A phenylalanine on the face of a helix marks this site, with leucines beside it and lysines around its edges. The target is the 5'-3' exonuclease domain from Buchnera aphidicola subsp. Schizaphis graminum, and the binder is a 126-residue nanobody. Every structure and binding outcome described here is computed rather than measured.

Target sequence: IYPKEFIDLLALMGDSSDNIPGVPKIGIKTALFLLKKFSNIKNIYNNIEKIQSLPFRNAKNAAIQLKNYKKTAFLSYQLAKIKLDVPINITSEEITLKK

Starting nanobody: QVQLVESGGGLVQPGGSLRLSCVASGFTFNSDYVDIMGWFRQAPGKEREGLSRILVEDPSYTSYSDSVKGRFTISRDNAKNTVYLQMNSLKPEDTAVYYCARFVIDPDTFDEYDYWGQGTQVTVSS

Computed backbone of the complex, before any changes:
Amino acid sequence: IYPKEFIDLLALMGDSSDNIPGVPKIGIKTALFLLKKFSNIKNIYNNIEKIQSLPFRNAKNAAIQLKNYKKTAFLSYQLAKIKLDVPINITSEEITLKK
Amino acid sequence: QVQLVESGGGLVQPGGSLRLSCVASGFTFNSDYVDIMGWFRQAPGKEREGLSRILVEDPSYTSYSDSVKGRFTISRDNAKNTVYLQMNSLKPEDTAVYYCARFVIDPDTFDEYDYWGQGTQVTVSS
């Protein structure tokens, strides 16, 4: 997962130690599945109507939670942005070379 | 006219304290938007770095960078027009121009509107 996807991950699953609420009942497994499928929180919400049909446990409840807590998700995203103060040197060249 | 004005900078010795203020005026936004204020800094020759963020409508929602956590405290007064940064245990590496910023996010379109103050100089030196 890339550094900017880490912010999206925190926005979804939250981080109680840093007062990042996240979306209720969305844990790390669901958040990673959604990010693998849709890449970022914006794309997840642009495809919100497809989520209930995805092949993972409790996809219908996940869709309901995402719809009900949209503002909280974006609040969490903004709070989580502060966590990327440490540079992460991952370049497209490095990713390409691993192929 | 949307405006953010910082104050409270100056010269301070290592180990000292300063409190920065940011007065916001002219902001009118939909209450459904996410409305965040934050403090940033930029030292000479370095990229601007984020220090702390606070949700305007509920100041209990705050976050801090690891570089300032435990030393700096963001807060907002009850009048909602002013955000503060209390800076304690200051070090020479805290020397920078400090900026207040405001981010307003439409959760339906994902559009983000950002607004920045002019900055206030903080110098930590003997």

Numbering runs sequentially along each chain and follows no antibody scheme. That phenylalanine is the target's Phe74, and all three binder CDRs meet the surrounding stretch from Lys70 to Lys81. The starting nanobody is our first lead.

## Candidate 1: position 108

Asp108 to Arg, set against the current lead, is predicted to be probably worse. In CDR3, the aspartate forms a salt bridge with target Lys70, whereas the arginine finds no lasting partner and the binder shifts. Putting a positive charge near a lysine is the likely cost.

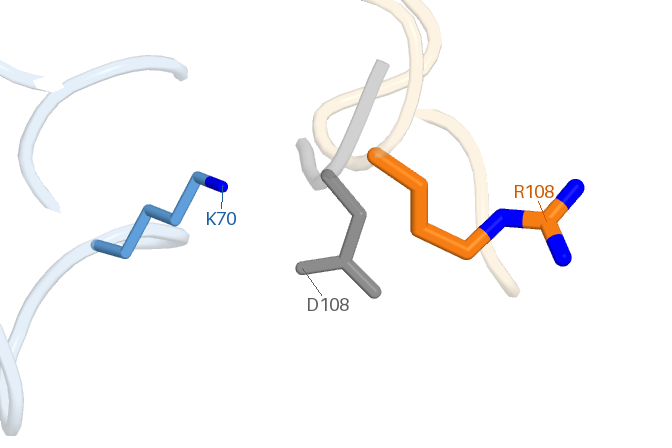
Asp108 to Arg near target Lys70, with the old side chain in gray, the new one in orange and target residues in blue. In every panel, a dashed line is a polar contact in that particular model; the discussion ignores those that don't recur across predictions.

## Candidate 2: position 33

Swapped into the current lead, Tyr33 to Glu impairs predicted binding. This CDR1 tyrosine only grazes target Lys71, yet with glutamate the binder can no longer be placed reliably. So slight a contact does not explain the loss.

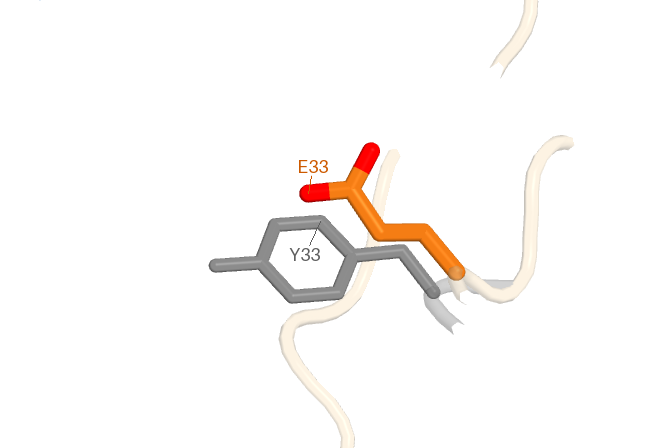
Tyr33 to Glu, with the old binder overlaid on the new pose and no target residue near enough to draw.

## Candidate 3: position 34

For Val34 to Ile, the computed binding verdict is neutral. Either side chain sits in CDR1 against target Lys71, Phe74 and Leu75, so the patch seems to accept an extra methyl group without rewarding it. The lead keeps valine.

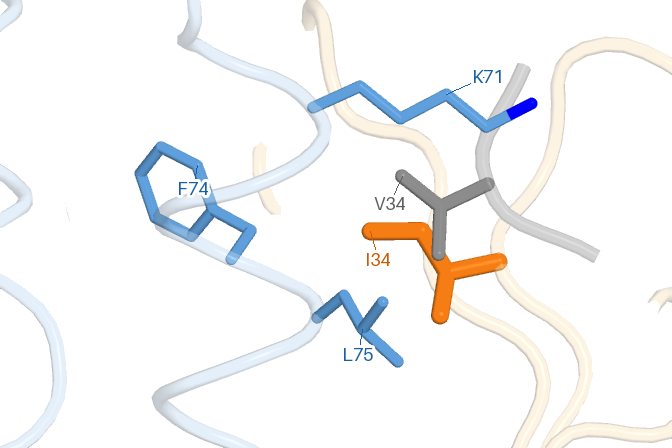
Val34 to Ile beside target Lys71, Phe74 and Leu75.

## Candidate 4: positions 34, 105 and 110

With Val34 to Ile, Ile105 to Pro and Phe110 to Leu together, predicted affinity goes down. In the lead's CDR3, Ile105 rests on target Gln78, and Phe110 lies among target Lys42, Tyr45, Asn46, Lys70 and Phe74. The variant has no dependable binding geometry. Since Ile34 alone is neutral, suspicion falls on CDR3, perhaps on proline constraining the loop, but the effects cannot be separated.

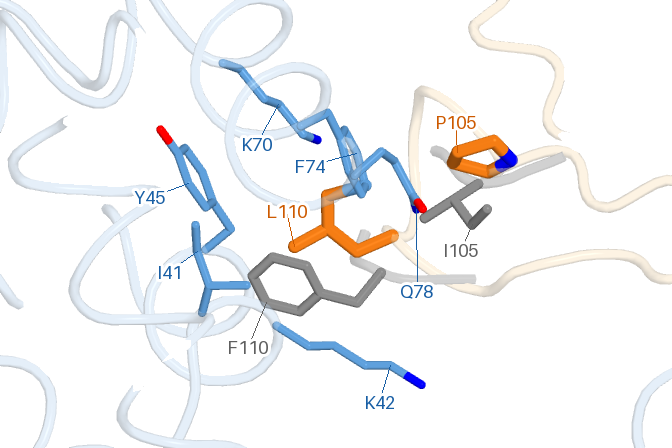
Phe110 to Leu and Ile105 to Pro near target Lys42, Tyr45, Phe74 and Gln78, with the old binder overlaid on the new pose.

## Candidate 5: position 107

Pro107 to Trp, compared with the current lead, is predicted to be far worse. The backbone of this CDR3 proline hydrogen-bonds to target Lys70, and with tryptophan no convincing complex emerges. The loop may run too close to the helix to fit so large a ring.

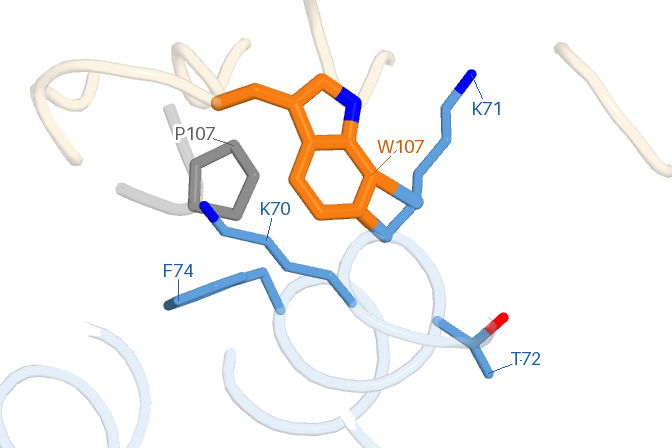
Pro107 to Trp near target Lys70, Lys71 and Phe74, with the old binder superposed on the new pose.

## Candidate 6: position 107

Placed in the current lead, Pro107 to Tyr severely impairs modelled binding. Again the proline's defined seat at target Lys70 gives way to an uncertain placement, which supports the idea that large aromatics do not fit here.

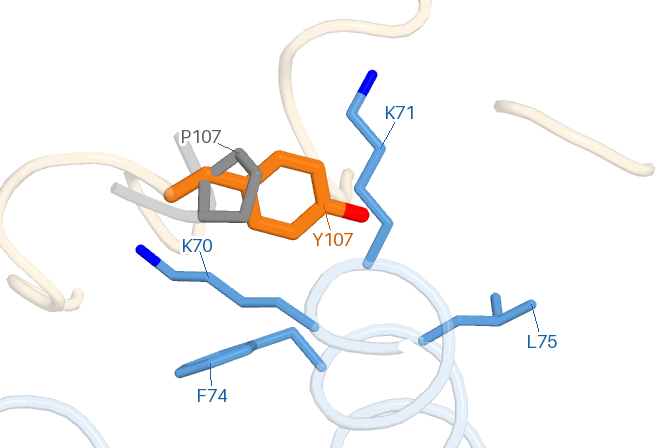
Pro107 to Tyr with target Lys70, Lys71, Phe74 and Leu75.

## Candidate 7: position 109

For Thr109 to Trp, the predicted verdict is unfavorable. This CDR3 threonine has no persistent contact with the target, and the tryptophan variant cannot be positioned with confidence, so the contacts leave the result unexplained.

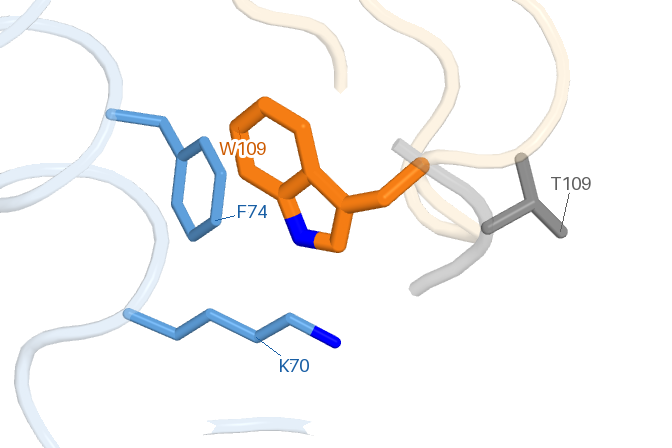
Thr109 to Trp with target Lys70 and Phe74.

## Candidate 8: position 53

With Arg53 to Ala, predicted affinity goes up. The CDR2 arginine hydrogen-bonds to target Gln78 but also presses against the like-charged Lys81. Alanine instead touches target Ile82, as binder Ile36 and Phe40 now do, although hydrogen bonds to target Asn19 and Leu79 are lost elsewhere. Relieving repulsion in this particular pose and adding hydrophobic contact plausibly outweigh those losses. This becomes the current lead.

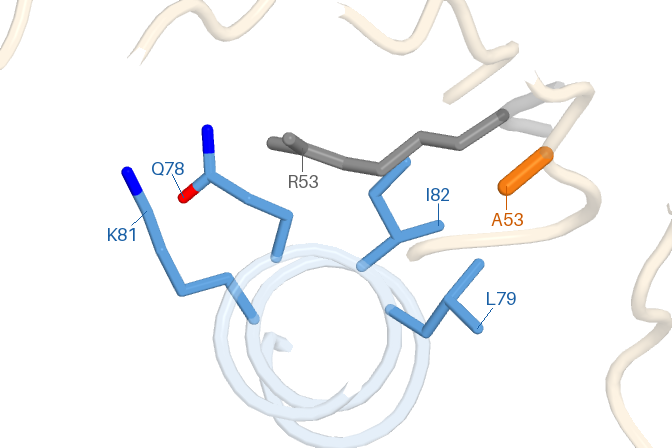
Arg53 to Ala among target Gln78, Leu79, Lys81 and Ile82.

## Candidate 9: position 105

Ile105 to Thr comes out worse than the current lead in the prediction. Isoleucine covers target Phe74 and Gln78, while threonine hydrogen-bonds to Gln78 and lets go of the ring. The polar contact apparently does not repay the lost nonpolar packing.

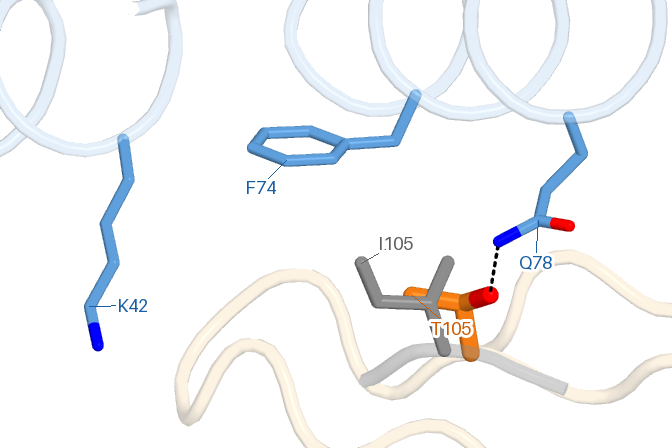
Ile105 to Thr with target Lys42, Phe74 and Gln78.

## Candidate 10: positions 53, 58 and 108

Introduced together, Ala53 to Arg, Asp58 to Asn and Asp108 to Ser weaken predicted binding. Arg53 regains target Gln78 and pairs with Asp85, but binder Ile36 and Phe40 leave target Ile82. Binder position 58 makes no lasting contact in either form, and Ser108 merely brushes target Lys70 where aspartate had a salt bridge. Either loss could matter, and no change is isolated.

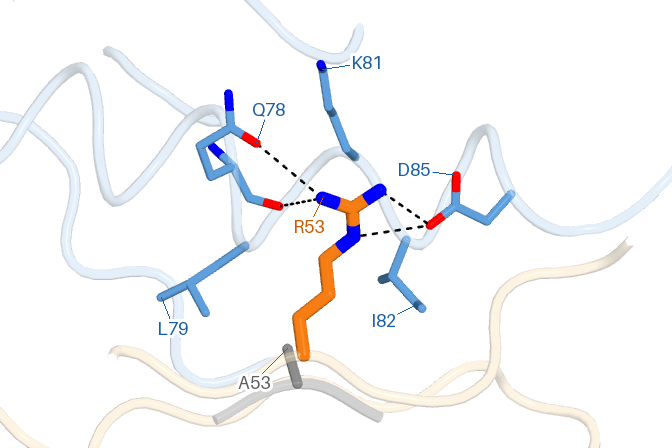
Ala53 to Arg with target Gln78, Leu79, Lys81, Ile82 and Asp85.

## Candidate 11: positions 31, 34 and 53

Taking Ser31 to Tyr, Val34 to Asp and Ala53 to Leu together, the computed verdict is strongly unfavorable. Tyr31 keeps the backbone hydrogen bond to target Lys71, and Leu53 stays on target Ile82. Asp34, however, abandons valine's hydrophobic patch and only skims target Gln78. The binder moves, and its Glu57 loses a salt bridge to target Lys71. A carboxylate facing nonpolar surface is the natural suspect, though it is not tested alone.

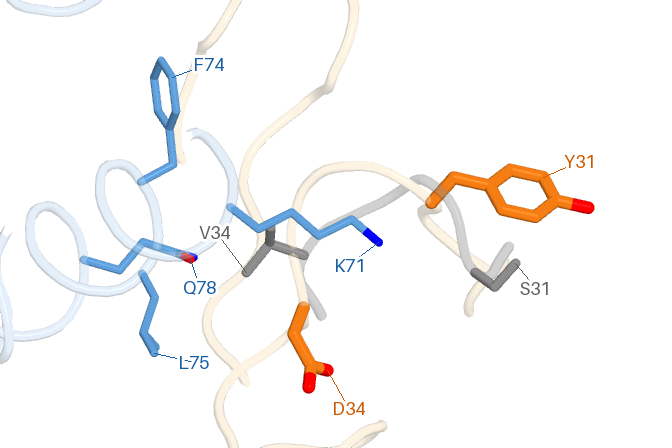
Val34 to Asp and Ser31 to Tyr with target Lys71, Phe74, Leu75 and Gln78.

## Candidate 12: positions 53, 107 and 110

Under Ala53 to Arg, Pro107 to Ile and Phe110 to Leu, predicted affinity rises slightly. Ile107 preserves the backbone bond to target Lys70 and the contact with Phe74, and adds Lys71. Leu110 gives up target Tyr45 and Asn46 but stays on Phe74 and Lys42, gaining a backbone hydrogen bond to the latter.

In the shifted pose, Arg53 bonds to the target backbone at Asp18 and Leu79 and lies along Leu79, Ile82 and Leu84, no longer crowding Lys81 as it did at the start. Its value may therefore depend on the pose. No single change can claim the gain, and all three pass into the new lead.

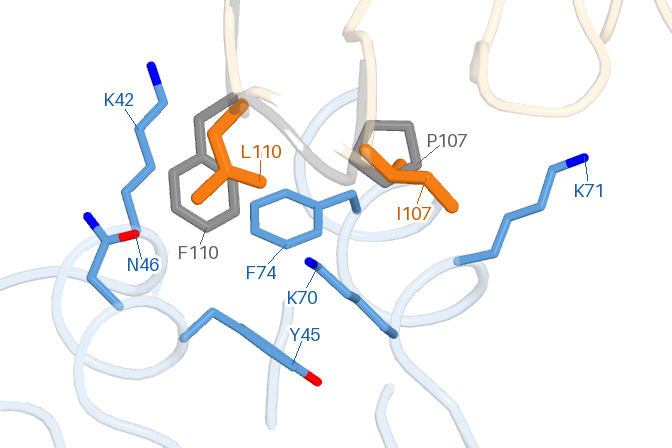
Phe110 to Leu and Pro107 to Ile with target Lys42, Tyr45, Lys70, Lys71 and Phe74.

## Candidate 13: position 57

Glu57 to Arg, set against the current lead, is predicted to be far worse. The CDR2 glutamate forms a salt bridge with target Lys71, and reversing its charge leaves no trustworthy pose. Repulsion from that lysine is a reasonable reading.

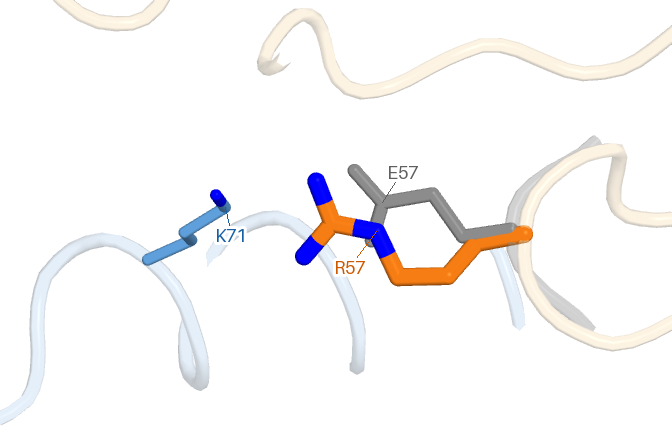
Glu57 to Arg near target Lys71, with the old binder overlaid on the new pose.

## Candidate 14: position 57

Swapped into the current lead, Glu57 to Trp leaves predicted binding about the same. The salt bridge goes, but the indole lies against target Lys71 and Leu75 in an altered pose. Packing can apparently stand in for the ion pair, suggesting that arginine's trouble is its charge. The lead keeps glutamate.

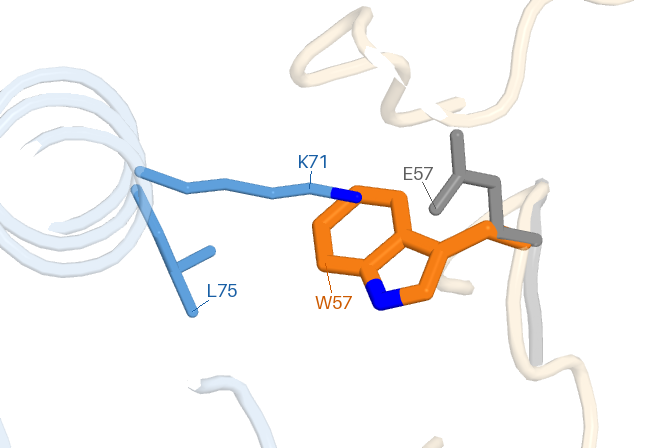
Glu57 to Trp near target Lys71 and Leu75, with the old binder superposed on the new pose.

## Candidate 15: position 53

For Arg53 to Val, the modelled verdict is neutral. Arginine's hydrogen bonds to the target backbone disappear, and valine meets target Ile90 as the binder resettles. New contacts, including a salt bridge from binder Asp32 to target Lys99, may compensate. Arginine stays.

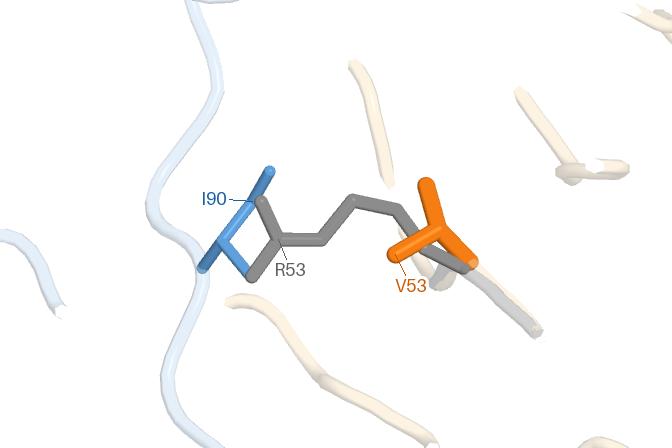
Arg53 to Val near target Ile90, with the old binder overlaid on the new pose.

## Candidate 16: position 34

With Val34 to Tyr, predicted affinity falls sharply. Tyrosine still touches target Lys71 and Leu75 but loses Phe74 and Gln78, while binder Ser31 and Glu57 lose their polar links to Lys71. A space that accepts valine or isoleucine seems unable to take the ring without disturbing its neighbors.

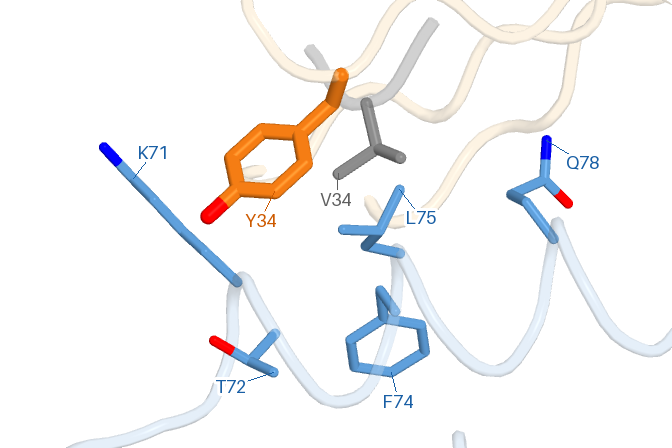
Val34 to Tyr with target Lys71, Phe74, Leu75 and Gln78.

## Candidate 17: position 61

Tyr61 to Ser and the current lead are predicted to be roughly equivalent. The CDR2 tyrosine hydrogen-bonds to the backbone of target Asn19 and leans on Leu79, whereas serine touches Ile82 in a shifted pose. Binder Phe40 picks up target Asn89 and Ile90, perhaps offsetting the loss. Tyrosine is retained.

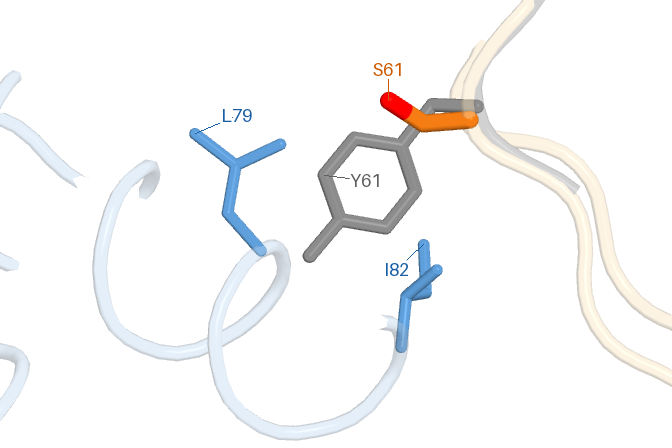
Tyr61 to Ser near target Leu79 and Ile82, with the old binder superposed on the new pose.

## Candidate 18: position 55

Placed in the current lead, Leu55 to Asn boosts predicted binding. Both side chains contact target Leu75 from CDR2, so the direct contact does not explain the gain. Nearby, binder Ser60 recovers its backbone hydrogen bond to target Asn19, and binder Tyr61 settles onto target Pro21 and Leu75. Asparagine may help the loop seat itself. The change is carried forward.

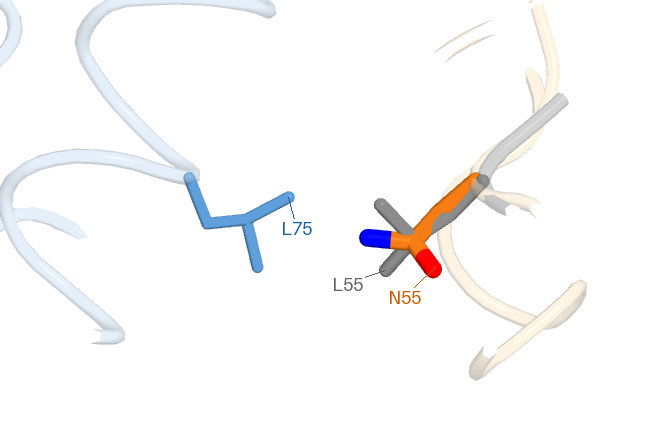
Leu55 to Asn beside target Leu75, with the old binder overlaid on the new pose.

## Candidate 19: position 107

For Ile107 to Asp, the predicted verdict is strongly unfavorable. The backbone bond to target Lys70 survives, but the packing against Lys71 and Phe74 goes and the binder shifts. Despite the neighboring lysines, aspartate forms no salt bridge, so this position probably faces the nonpolar part of the site.

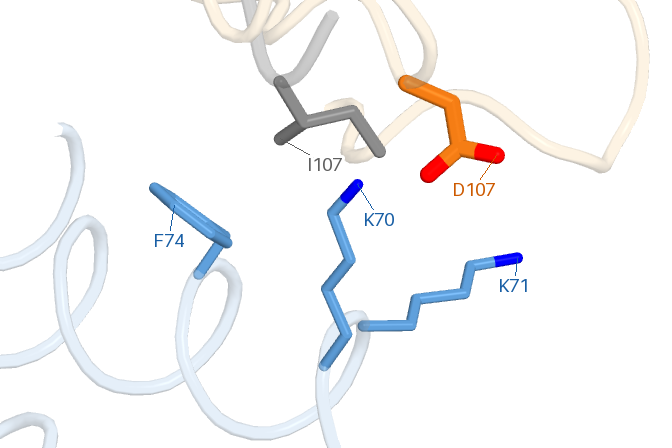
Ile107 to Asp with target Lys70, Lys71 and Phe74.

## The resulting design

The best design overall is candidate 18, which differs from the start by Leu55 to Asn, Pro107 to Ile and Phe110 to Leu. It is predicted to bind far better than the starting nanobody, with moderate confidence in the modelled interface.

Final sequence: QVQLVESGGGLVQPGGSLRLSCVASGFTFNSDYVDIMGWFRQAPGKEREGLSRINVEDPSYTSYSDSVKGRFTISRDNAKNTVYLQMNSLKPEDTAVYYCARFVIDIDTLDEYDYWGQGTQVTVSS

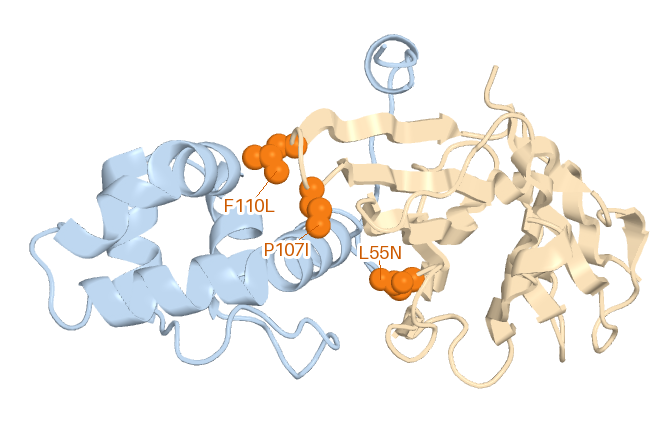
The final complex, with the target in pale blue, the binder in pale orange and the side chains that differ from the start as orange spheres.

## What this target wants

The predictions favor modestly sized aliphatic side chains around target Phe74: valine or isoleucine at binder position 34 and isoleucine at 105, along with Ile107 and Leu110, whose benefit is seen only jointly with the return of Arg53. Around this core they favor acids facing the target's lysines. In the final model, binder Glu57 pairs with Lys71, Glu112 with Lys42 and Lys81, and Asp114 with Lys81, although the last two acids are never varied.

A second hydrophobic patch, around target Leu79 and Ile82, holds binder Ile36, Phe40, Arg53 and Tyr61. This side looks more forgiving, since valine at 53 or serine at 61 is tolerated through a change of pose. Nearby, asparagine is preferred to leucine at binder position 55.

The predictions argue against large aromatics at binder positions 34 and 107, an acid at 107 and perhaps at 34, threonine at 105, and positive charge at 57 and probably at 108. They also favor keeping Tyr33 over glutamate and Thr109 over tryptophan, even though neither original residue makes much contact with the target.